# A minibinder against a Dabb family protein

The target, a Dabb family protein from Propionibacteriales, or possibly one domain of it: MTAPHQAQPPLQHIVLLKFPQALTATDDAEMRAMVAGWPDAIGSMDELHFGGDLTGERTRGYQYLMFTVFADADTLASYVAHPAHQEFVAWLDARGCERLAFDYYLDESTRFA

The starting design, a 90-residue minibinder: GIRVRVVTFEVDGGIIVTITVYYVRVGNRIRVERIDVEVEILDPDEVTPRVSVVAYPSDENPGRWIVAVLVRVYRGDEYTREFFYFELDN

Backbone model:
Amino acid sequence: MTAPHQAQPPLQHIVLLKFPQALTATDDAEMRAMVAGWPDAIGSMDELHFGGDLTGERTRGYQYLMFTVFADADTLASYVAHPAHQEFVAWLDARGCERLAFDYYLDESTRFA
Amino acid sequence: GIRVRVVTFEVDGGIIVTITVYYVRVGNRIRVERIDVEVEILDPDEVTPRVSVVAYPSDENPGRWIVAVLVRVYRGDEYTREFFYFELDN
Repeated sequence: MTAPHQAQPPLQHIVLLKFPQALTATDDAEMRAMVAGWPDAIGSMDELHFGGDLTGERTRGYQYLMFTVFADADTLASYVAHPAHQEFVAWLDARGCERLAFDYYLDESTRFA
Repeated sequence: GIRVRVVTFEVDGGIIVTITVYYVRVGNRIRVERIDVEVEILDPDEVTPRVSVVAYPSDENPGRWIVAVLVRVYRGDEYTREFFYFELDN
């Protein structure tokens, strides 16, 4: 087995968050601080961006977007199973948060610039 | 010039976390230049604190910034978390 294996393209994982009521300033700050700790606690993310929608009128009630990129599907699976991520999911569930997730590979077929 | 805000928290009854924020006023806005985190463990139980910090403008008043701090305190494979925040003024 001397031939190099074929690298998989990075995997993009986007999640939109919809809370039934706007978060308090305290809850918003806690949520951001939880996510800010993920590079240290979870690691293995090529990209992590998280923010609120600017306008509020074209989002069908979704208020936040998390943009992540993982090196491969195994790395994404490790993130999903990680205790710090599971803690976040429980935090969201306690507040009635609905999620919409969307994944695709970042390769030549999806890069237009 | 550079402004400095220093805030100290005690967590888990024996962990002292000090956040030092260096920032400047740029017109009517704040620009955060550096955040230093120092941790002192007063009770040498087998604990490992990990501190996460994010700073961003307040949605209500962008002339104020929020510094949000989460401390995860590990004991072996498990942890508890404590959350704090404070504001930077323009």

The site is mostly helical. The target's Ala29, Ala33, Met34 and Ala36 form a nonpolar patch bordered by Asp28, Glu30, Arg32, Asp40 and Glu87. The binder covers it with strands 4, 5 and 6, and its Arg50, Arg72 and Arg81 start out in salt bridges with the acidic border.

All structures and binding effects here are computed from modelled interfaces, not measured. Each mutant is made from, and compared with, the best design so far, called the working design. Mutations always refer to the binder.

## 1. F83W

F83W is predicted to be a large loss for binding. The binder's Phe83, on strand 6, lies against the target's Ala29, Glu30 and Ala33. With tryptophan there, no reliable complex emerges, perhaps because the double ring is too broad to fit against the helix. Phe83 stays.

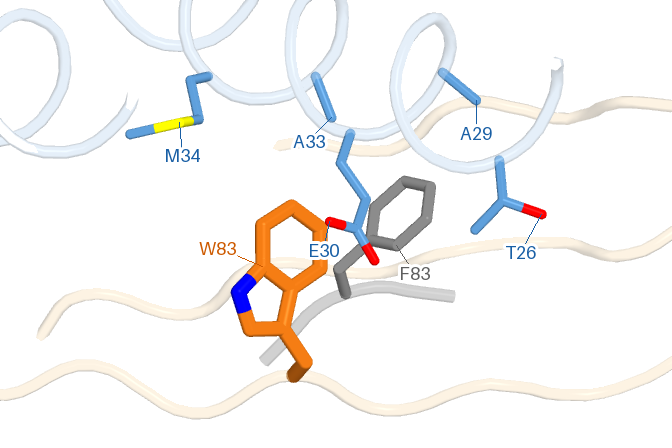
F83W near the target's Ala29, Glu30 and Ala33, with the old side chain gray, the new one orange and target residues blue. Only one of the repeated predictions is pictured each time, with dashes for its possible hydrogen bonds; some don't hold up in repeat predictions, and the text doesn't count them.

## 2. S52A

With S52A, affinity for the target will probably increase. The binder's Ser52, on strand 4, only grazes the target's Ala33, Ala36 and Gly37, whereas alanine rests on Ala36. A methyl group likely suits this nonpolar spot better than a hydroxyl with no partner. S52A enters the working design.

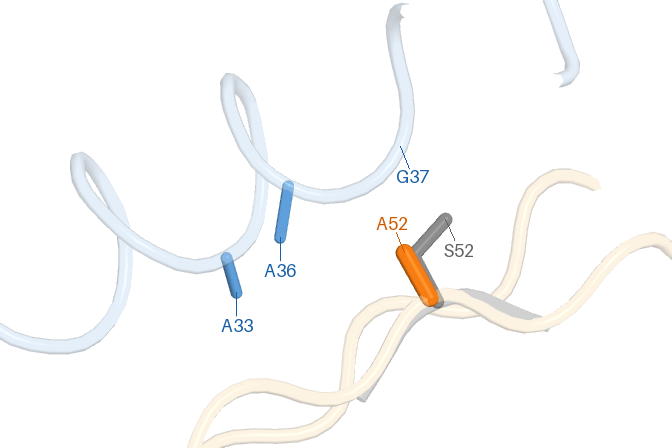
S52A beside the target's Ala33, Ala36 and Gly37.

## 3. R72Q

The predicted outcome of R72Q is a loss of binding. The binder's Arg72, on strand 5, forms a salt bridge with the target's Glu87 and a hydrogen bond to the backbone of Met34. The shorter, neutral glutamine only brushes Glu87, and the bridge from the binder's Arg50 to the target's Asp40 also disappears. This acidic edge seems to favor arginine's reach and charge, and Arg72 is retained.

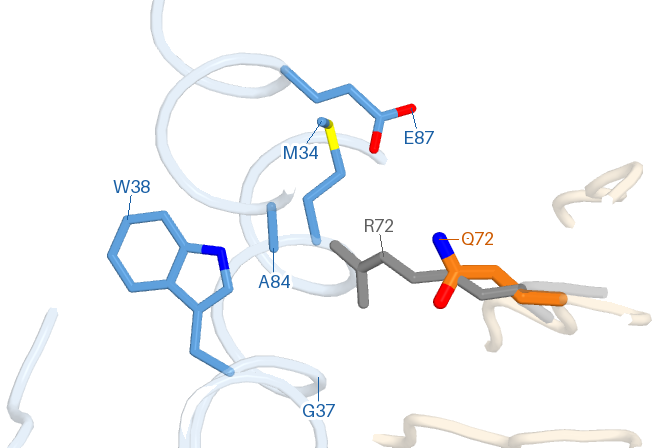
R72Q with the target's Met34, Gly37 and Glu87.

## 4. A52N/Y85E

A52N/Y85E is a severe loss for modelled binding. In the working design, Ala52 sits on the target's Ala36, and Tyr85, on strand 6, sits on the target's Thr26. The mutant finds no convincing placement. Asparagine may crowd the nonpolar contact, but its effect cannot be separated from that of the glutamate. Neither mutation is kept.

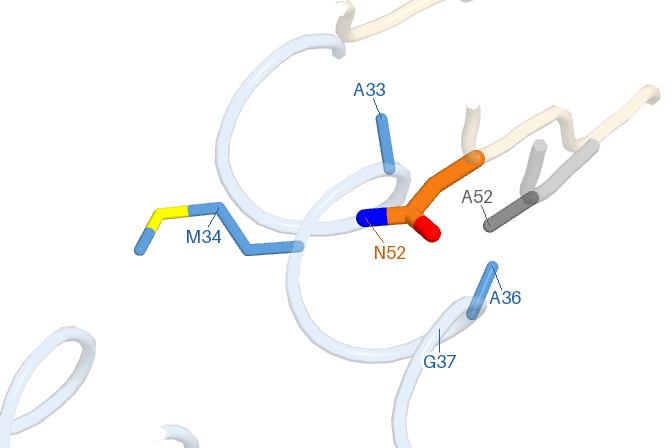
A52N near the target's Ala33, Ala36 and Gly37.

## 5. A52Q/Y85V

With A52Q/Y85V, affinity is expected to fall sharply. The same two contacts are altered, and again no dependable complex forms. Both this mutant and the previous one put a larger amide at binder position 52, which suggests limited room, though both also remove the ring of Tyr85. The pair is dropped.

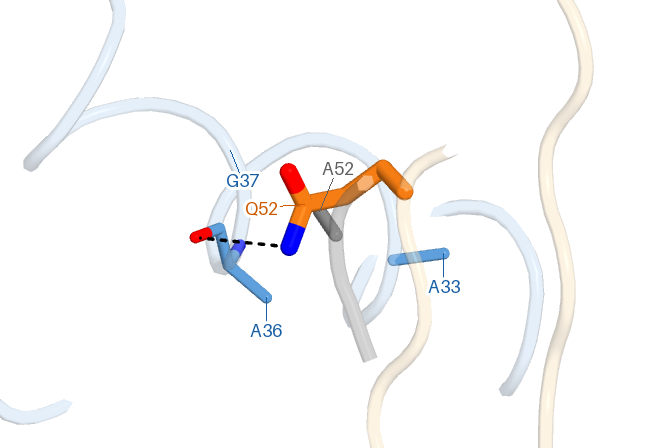
A52Q near the target's Ala33, Ala36 and Gly37.

## 6. V54F/E60K

The computed outcome of V54F/E60K is weaker binding. On strand 4, the binder's Phe54 covers the target's Arg32 and Ala36 just as valine does, and loop position 60 makes no lasting contact with either side chain. The binder's Tyr56 even recovers a hydrogen bond to the target's Ala29 backbone. These contacts do not explain the loss, and the working design is unchanged.

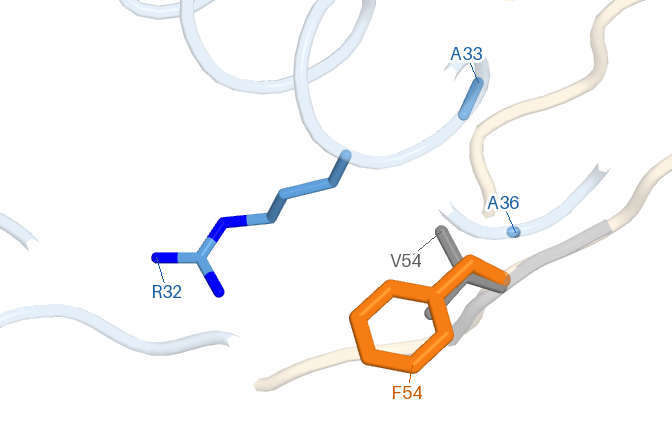
V54F against the target's Arg32, Ala33 and Ala36.

## 7. D59R

D59R is a predicted gain for binding. The binder's Asp59 lies in a loop with no stable target contact, while arginine reaches the backbone of the target's Asp53 and hydrogen-bonds to it. The binder's Tyr56 also regains its bond to the target's Ala29 backbone. Replacing a negative charge with a positive one near an acidic surface may matter more than the particular bond. D59R is carried forward.

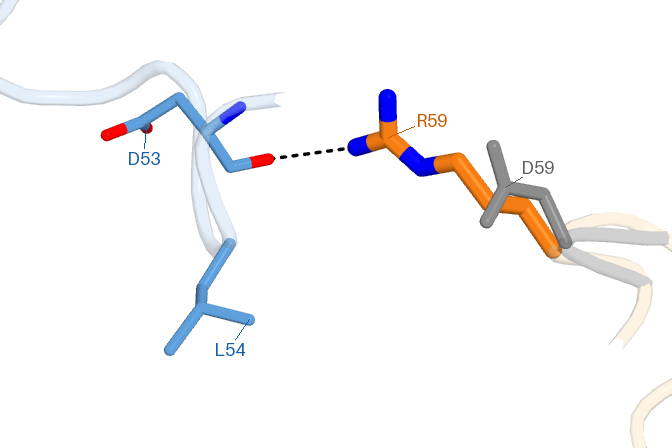
D59R with the target's Asp53 and Leu54.

## 8. A68K/F83Y

With A68K/F83Y, affinity will probably drop steeply. The binder's Ala68, on strand 5, meets the target's Ala29, next to the patch under Phe83. The mutant has no trustworthy bound arrangement. A long, charged lysine in a close alanine-to-alanine contact is a plausible cause, although this pair alone cannot show it. Both mutations are set aside.

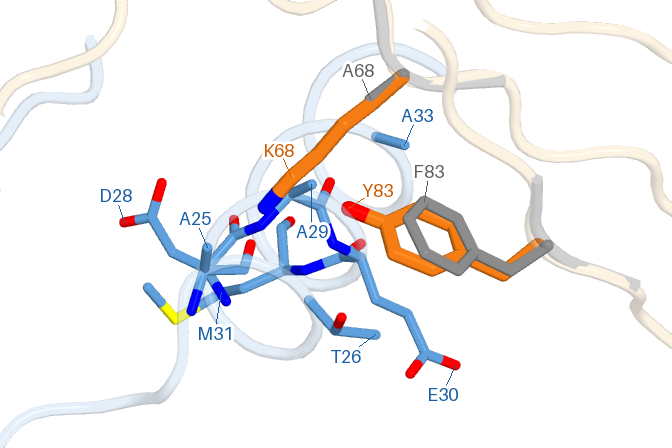
A68K/F83Y laid onto the earlier design's pose, near the target's Ala29, Glu30 and Ala33.

## 9. E60D/L70Q

The predicted outcome of E60D/L70Q is a gain in binding. The binder's Leu70, on strand 5, covers the target's Ala33 and Met34. Glutamine keeps the Ala33 contact and adds a hydrogen bond to its backbone, while the binder's Phe83 picks up Met34. In the loop, Asp60 gives up a faint contact with the target's Ala25.

Elsewhere, the binder's Tyr56 no longer packs against the target's Ala29, Arg72 loses its bond to the target's Met34, and Arg81 its bridge to the target's Glu30. Glutamine's ability both to pack and to bond may help, but neither mutation is tested alone. Both join the working design.

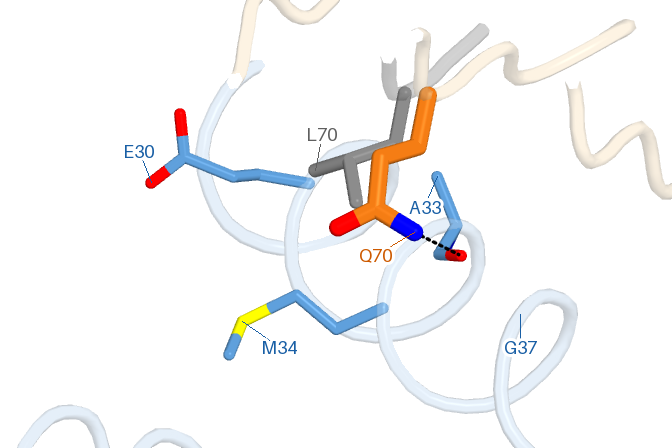
L70Q with the target's Ala33, Met34 and Gly37.

## 10. Y56M/R81E

Y56M/R81E is computed to be a heavy loss for binding. The binder's Tyr56, on strand 4, hydrogen-bonds to the target's Asp28 and Ala29 backbone and leans on Arg32. The binder's Arg81, on strand 6, pairs with the target's Glu87. No credible complex remains. Methionine lacks the hydroxyl and glutamate would face a like charge, so either could be responsible. Neither is adopted.

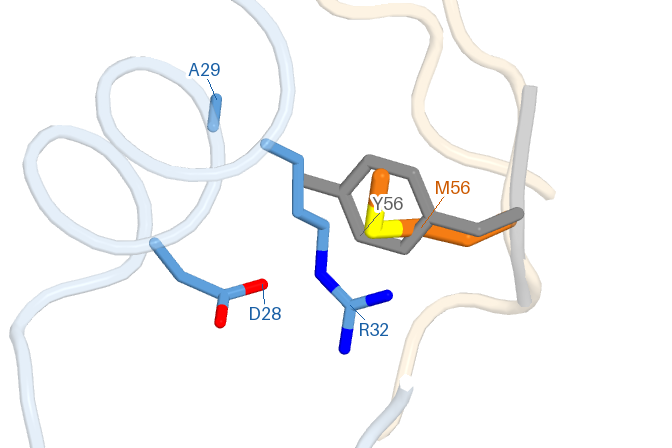
Y56M laid onto the earlier design's pose, beside the target's Asp28, Ala29 and Arg32.

## 11. A68L

With A68L, affinity is likely to decrease greatly. The binder's Ala68 fits against the target's Ala29, and leucine leaves the complex without a well-defined arrangement. Since leucine is also nonpolar, size is the probable problem, which would fit the Lys68 mutant too. Ala68 stays.

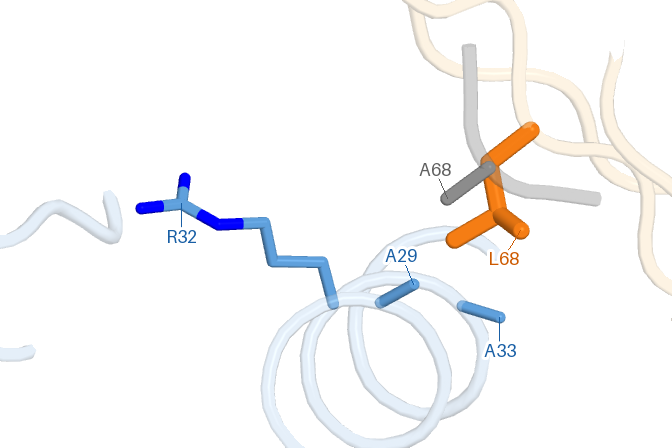
A68L near the target's Ala29, Arg32 and Ala33.

## 12. R81N/F83Y

The modelled outcome of R81N/F83Y is stronger binding. The binder's Asn81 holds the target's Glu87 by a hydrogen bond in place of a salt bridge. Tyr83 covers the target's Glu30, Ala33 and Met34 as phenylalanine does, and the binder's Gln70 loses its backbone bond.

The contacts give no clear reason for the gain, and the credit cannot be divided. Tyrosine evidently fits at 83, which points further to Lys68 as the trouble in mutant 8. Both mutations are kept.

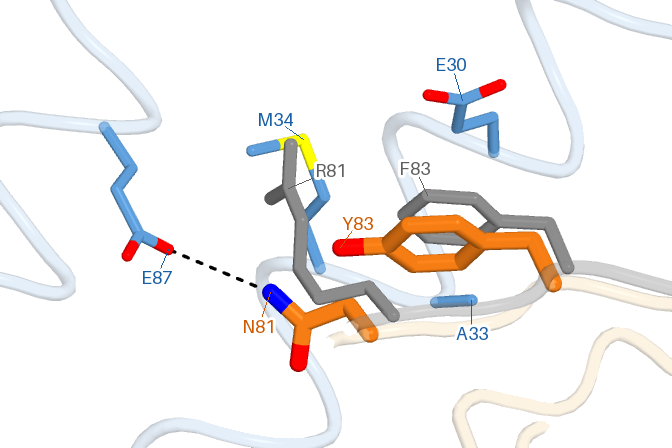
R81N/F83Y with the target's Glu30, Ala33, Met34 and Glu87.

## 13. Q70F

Q70F is a large predicted loss for binding. The binder's Gln70 rests on the target's Ala33. Phenylalanine extends this contact to Gly37, and the binder's Ala68 also reaches the target's Ala33. However, the binder's Arg72, which by now pairs with the target's Asp40 and lies against Ala41, loses both contacts. The bulky ring appears to gain packing at its neighbor's expense. Gln70 remains.

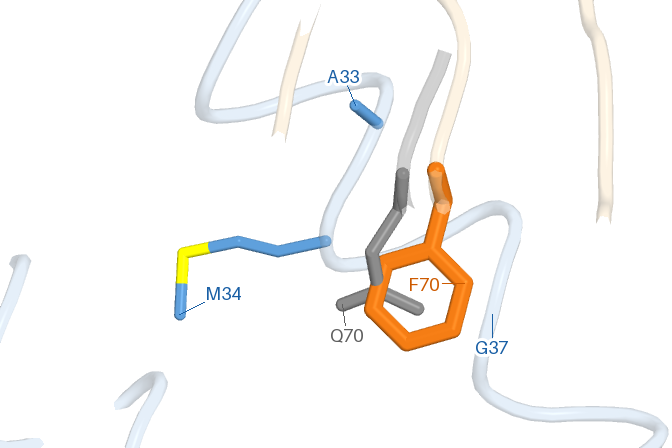
Q70F with the target's Ala33, Met34 and Gly37.

## 14. R50Y

With R50Y, affinity will probably decrease. The binder's Arg50, on strand 4, now makes only glancing contact with the target's Asp40, and tyrosine lies more fully against it. The added contact does not explain a loss, but arginine's charge may attract the acid even without a salt bridge. Arg50 is retained.

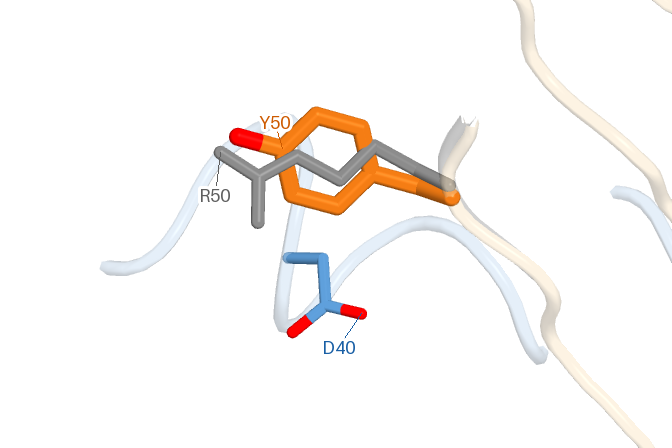
R50Y beside the target's Asp40.

## 15. R59K

The predicted outcome of R59K is no real change in binding. In the current working design, the binder's Arg59 hydrogen-bonds to the target's Leu23 backbone and to Tyr64. Lysine holds no lasting contact yet does about as well. The earlier gain here may therefore come from the positive charge, or from removing aspartate, more than from specific bonds. Arg59 stays.

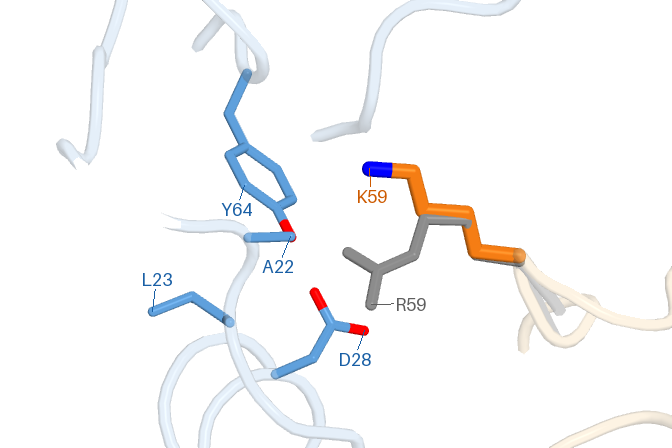
R59K with the target's Leu23, Asp28 and Tyr64.

## 16. R72G/Y85L

R72G/Y85L is expected to be a major loss for binding. Glycine at binder position 72 gives up the target's Asp40 and Ala41. Leu85 keeps tyrosine's contact with the target's Ala29 but loses both the packing and the hydrogen bond at Thr26. The binder's Tyr79 also lets go of the target's Glu87. Given R72Q, removing the arginine likely contributes, though the shares are unknown. The mutant is discarded.

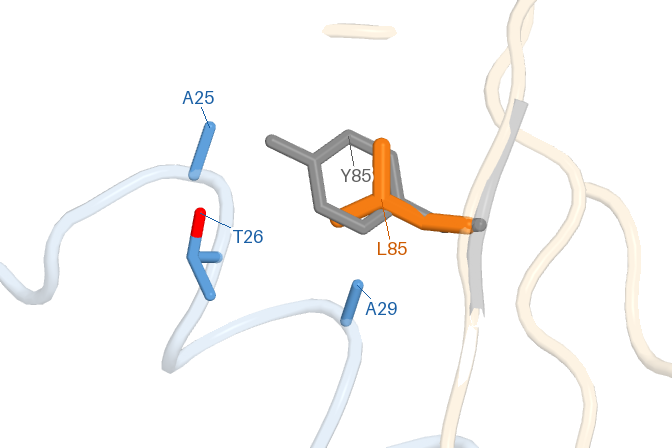
Y85L with the target's Ala25, Thr26 and Ala29.

## 17. Y85E

With Y85E, affinity will probably stay about the same. Like tyrosine, the binder's Glu85 hydrogen-bonds to the target's Thr26 and touches Ala29, though it no longer packs against Thr26. The binder's Arg59 gains contact with the target's Asp28, while Tyr56 loses its bond to that residue. The ring thus seems dispensable, which casts suspicion on Asn52 in mutant 4, although the surrounding design has since changed. Tyr85 is kept.

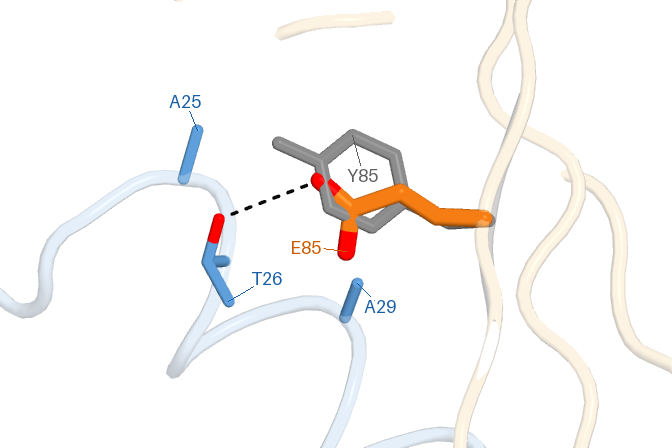
Y85E with the target's Ala25, Thr26 and Ala29.

## The final design and what the target wants

The best design overall is mutant 12, carrying S52A/D59R/E60D/L70Q/R81N/F83Y. Its modelled interface is well defined, and it is predicted to bind far better than the starting design.

Its sequence: GIRVRVVTFEVDGGIIVTITVYYVRVGNRIRVERIDVEVEILDPDEVTPRVAVVAYPSRDNPGRWIVAVQVRVYRGDEYTNEYFYFELDN

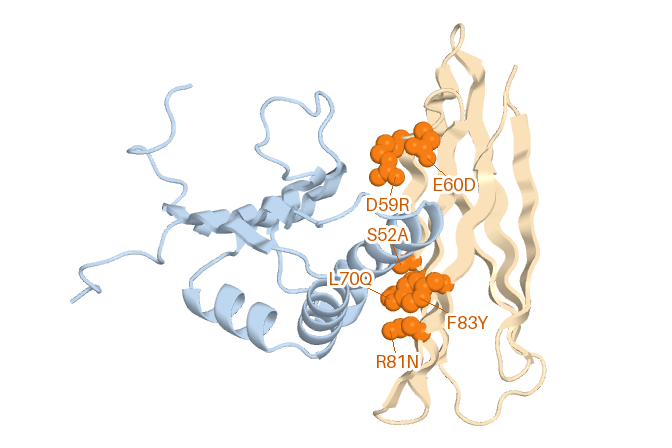
The whole final complex, with the target pale blue, the binder pale orange and the side chains that differ from the start as orange spheres.

Over the target's alanine-rich helix, the predictions favor a close fit with little added bulk. Binder positions 52 and 68 do best as alanine, facing the target's Ala36 and Ala29. Valine suffices at 54, glutamine or leucine fits at 70, and tyrosine or phenylalanine at 83 covers the target's Glu30, Ala33 and Met34. Leucine at 68, phenylalanine at 70 and tryptophan at 83 are each strongly disfavored. Larger residues at 52 and 54 also look unpromising, though they appear only in double mutants.

Around the acidic border, the predictions favor positive charges and hydrogen-bond donors. On the binder, that means arginine at 72 and 50 near the target's Asp40, and arginine or lysine in place of aspartate at 59. The binder's Tyr79 and Asn81 hold the target's Glu87, and its Tyr56 bonds to the target's Asp28, though none of these three is tested alone. Binder position 85 accepts tyrosine or glutamate, both of which bond to the target's Thr26. The main things to avoid are crowding the central helix and trading away the arginines near the target's Asp40, even for a side chain that makes more contact.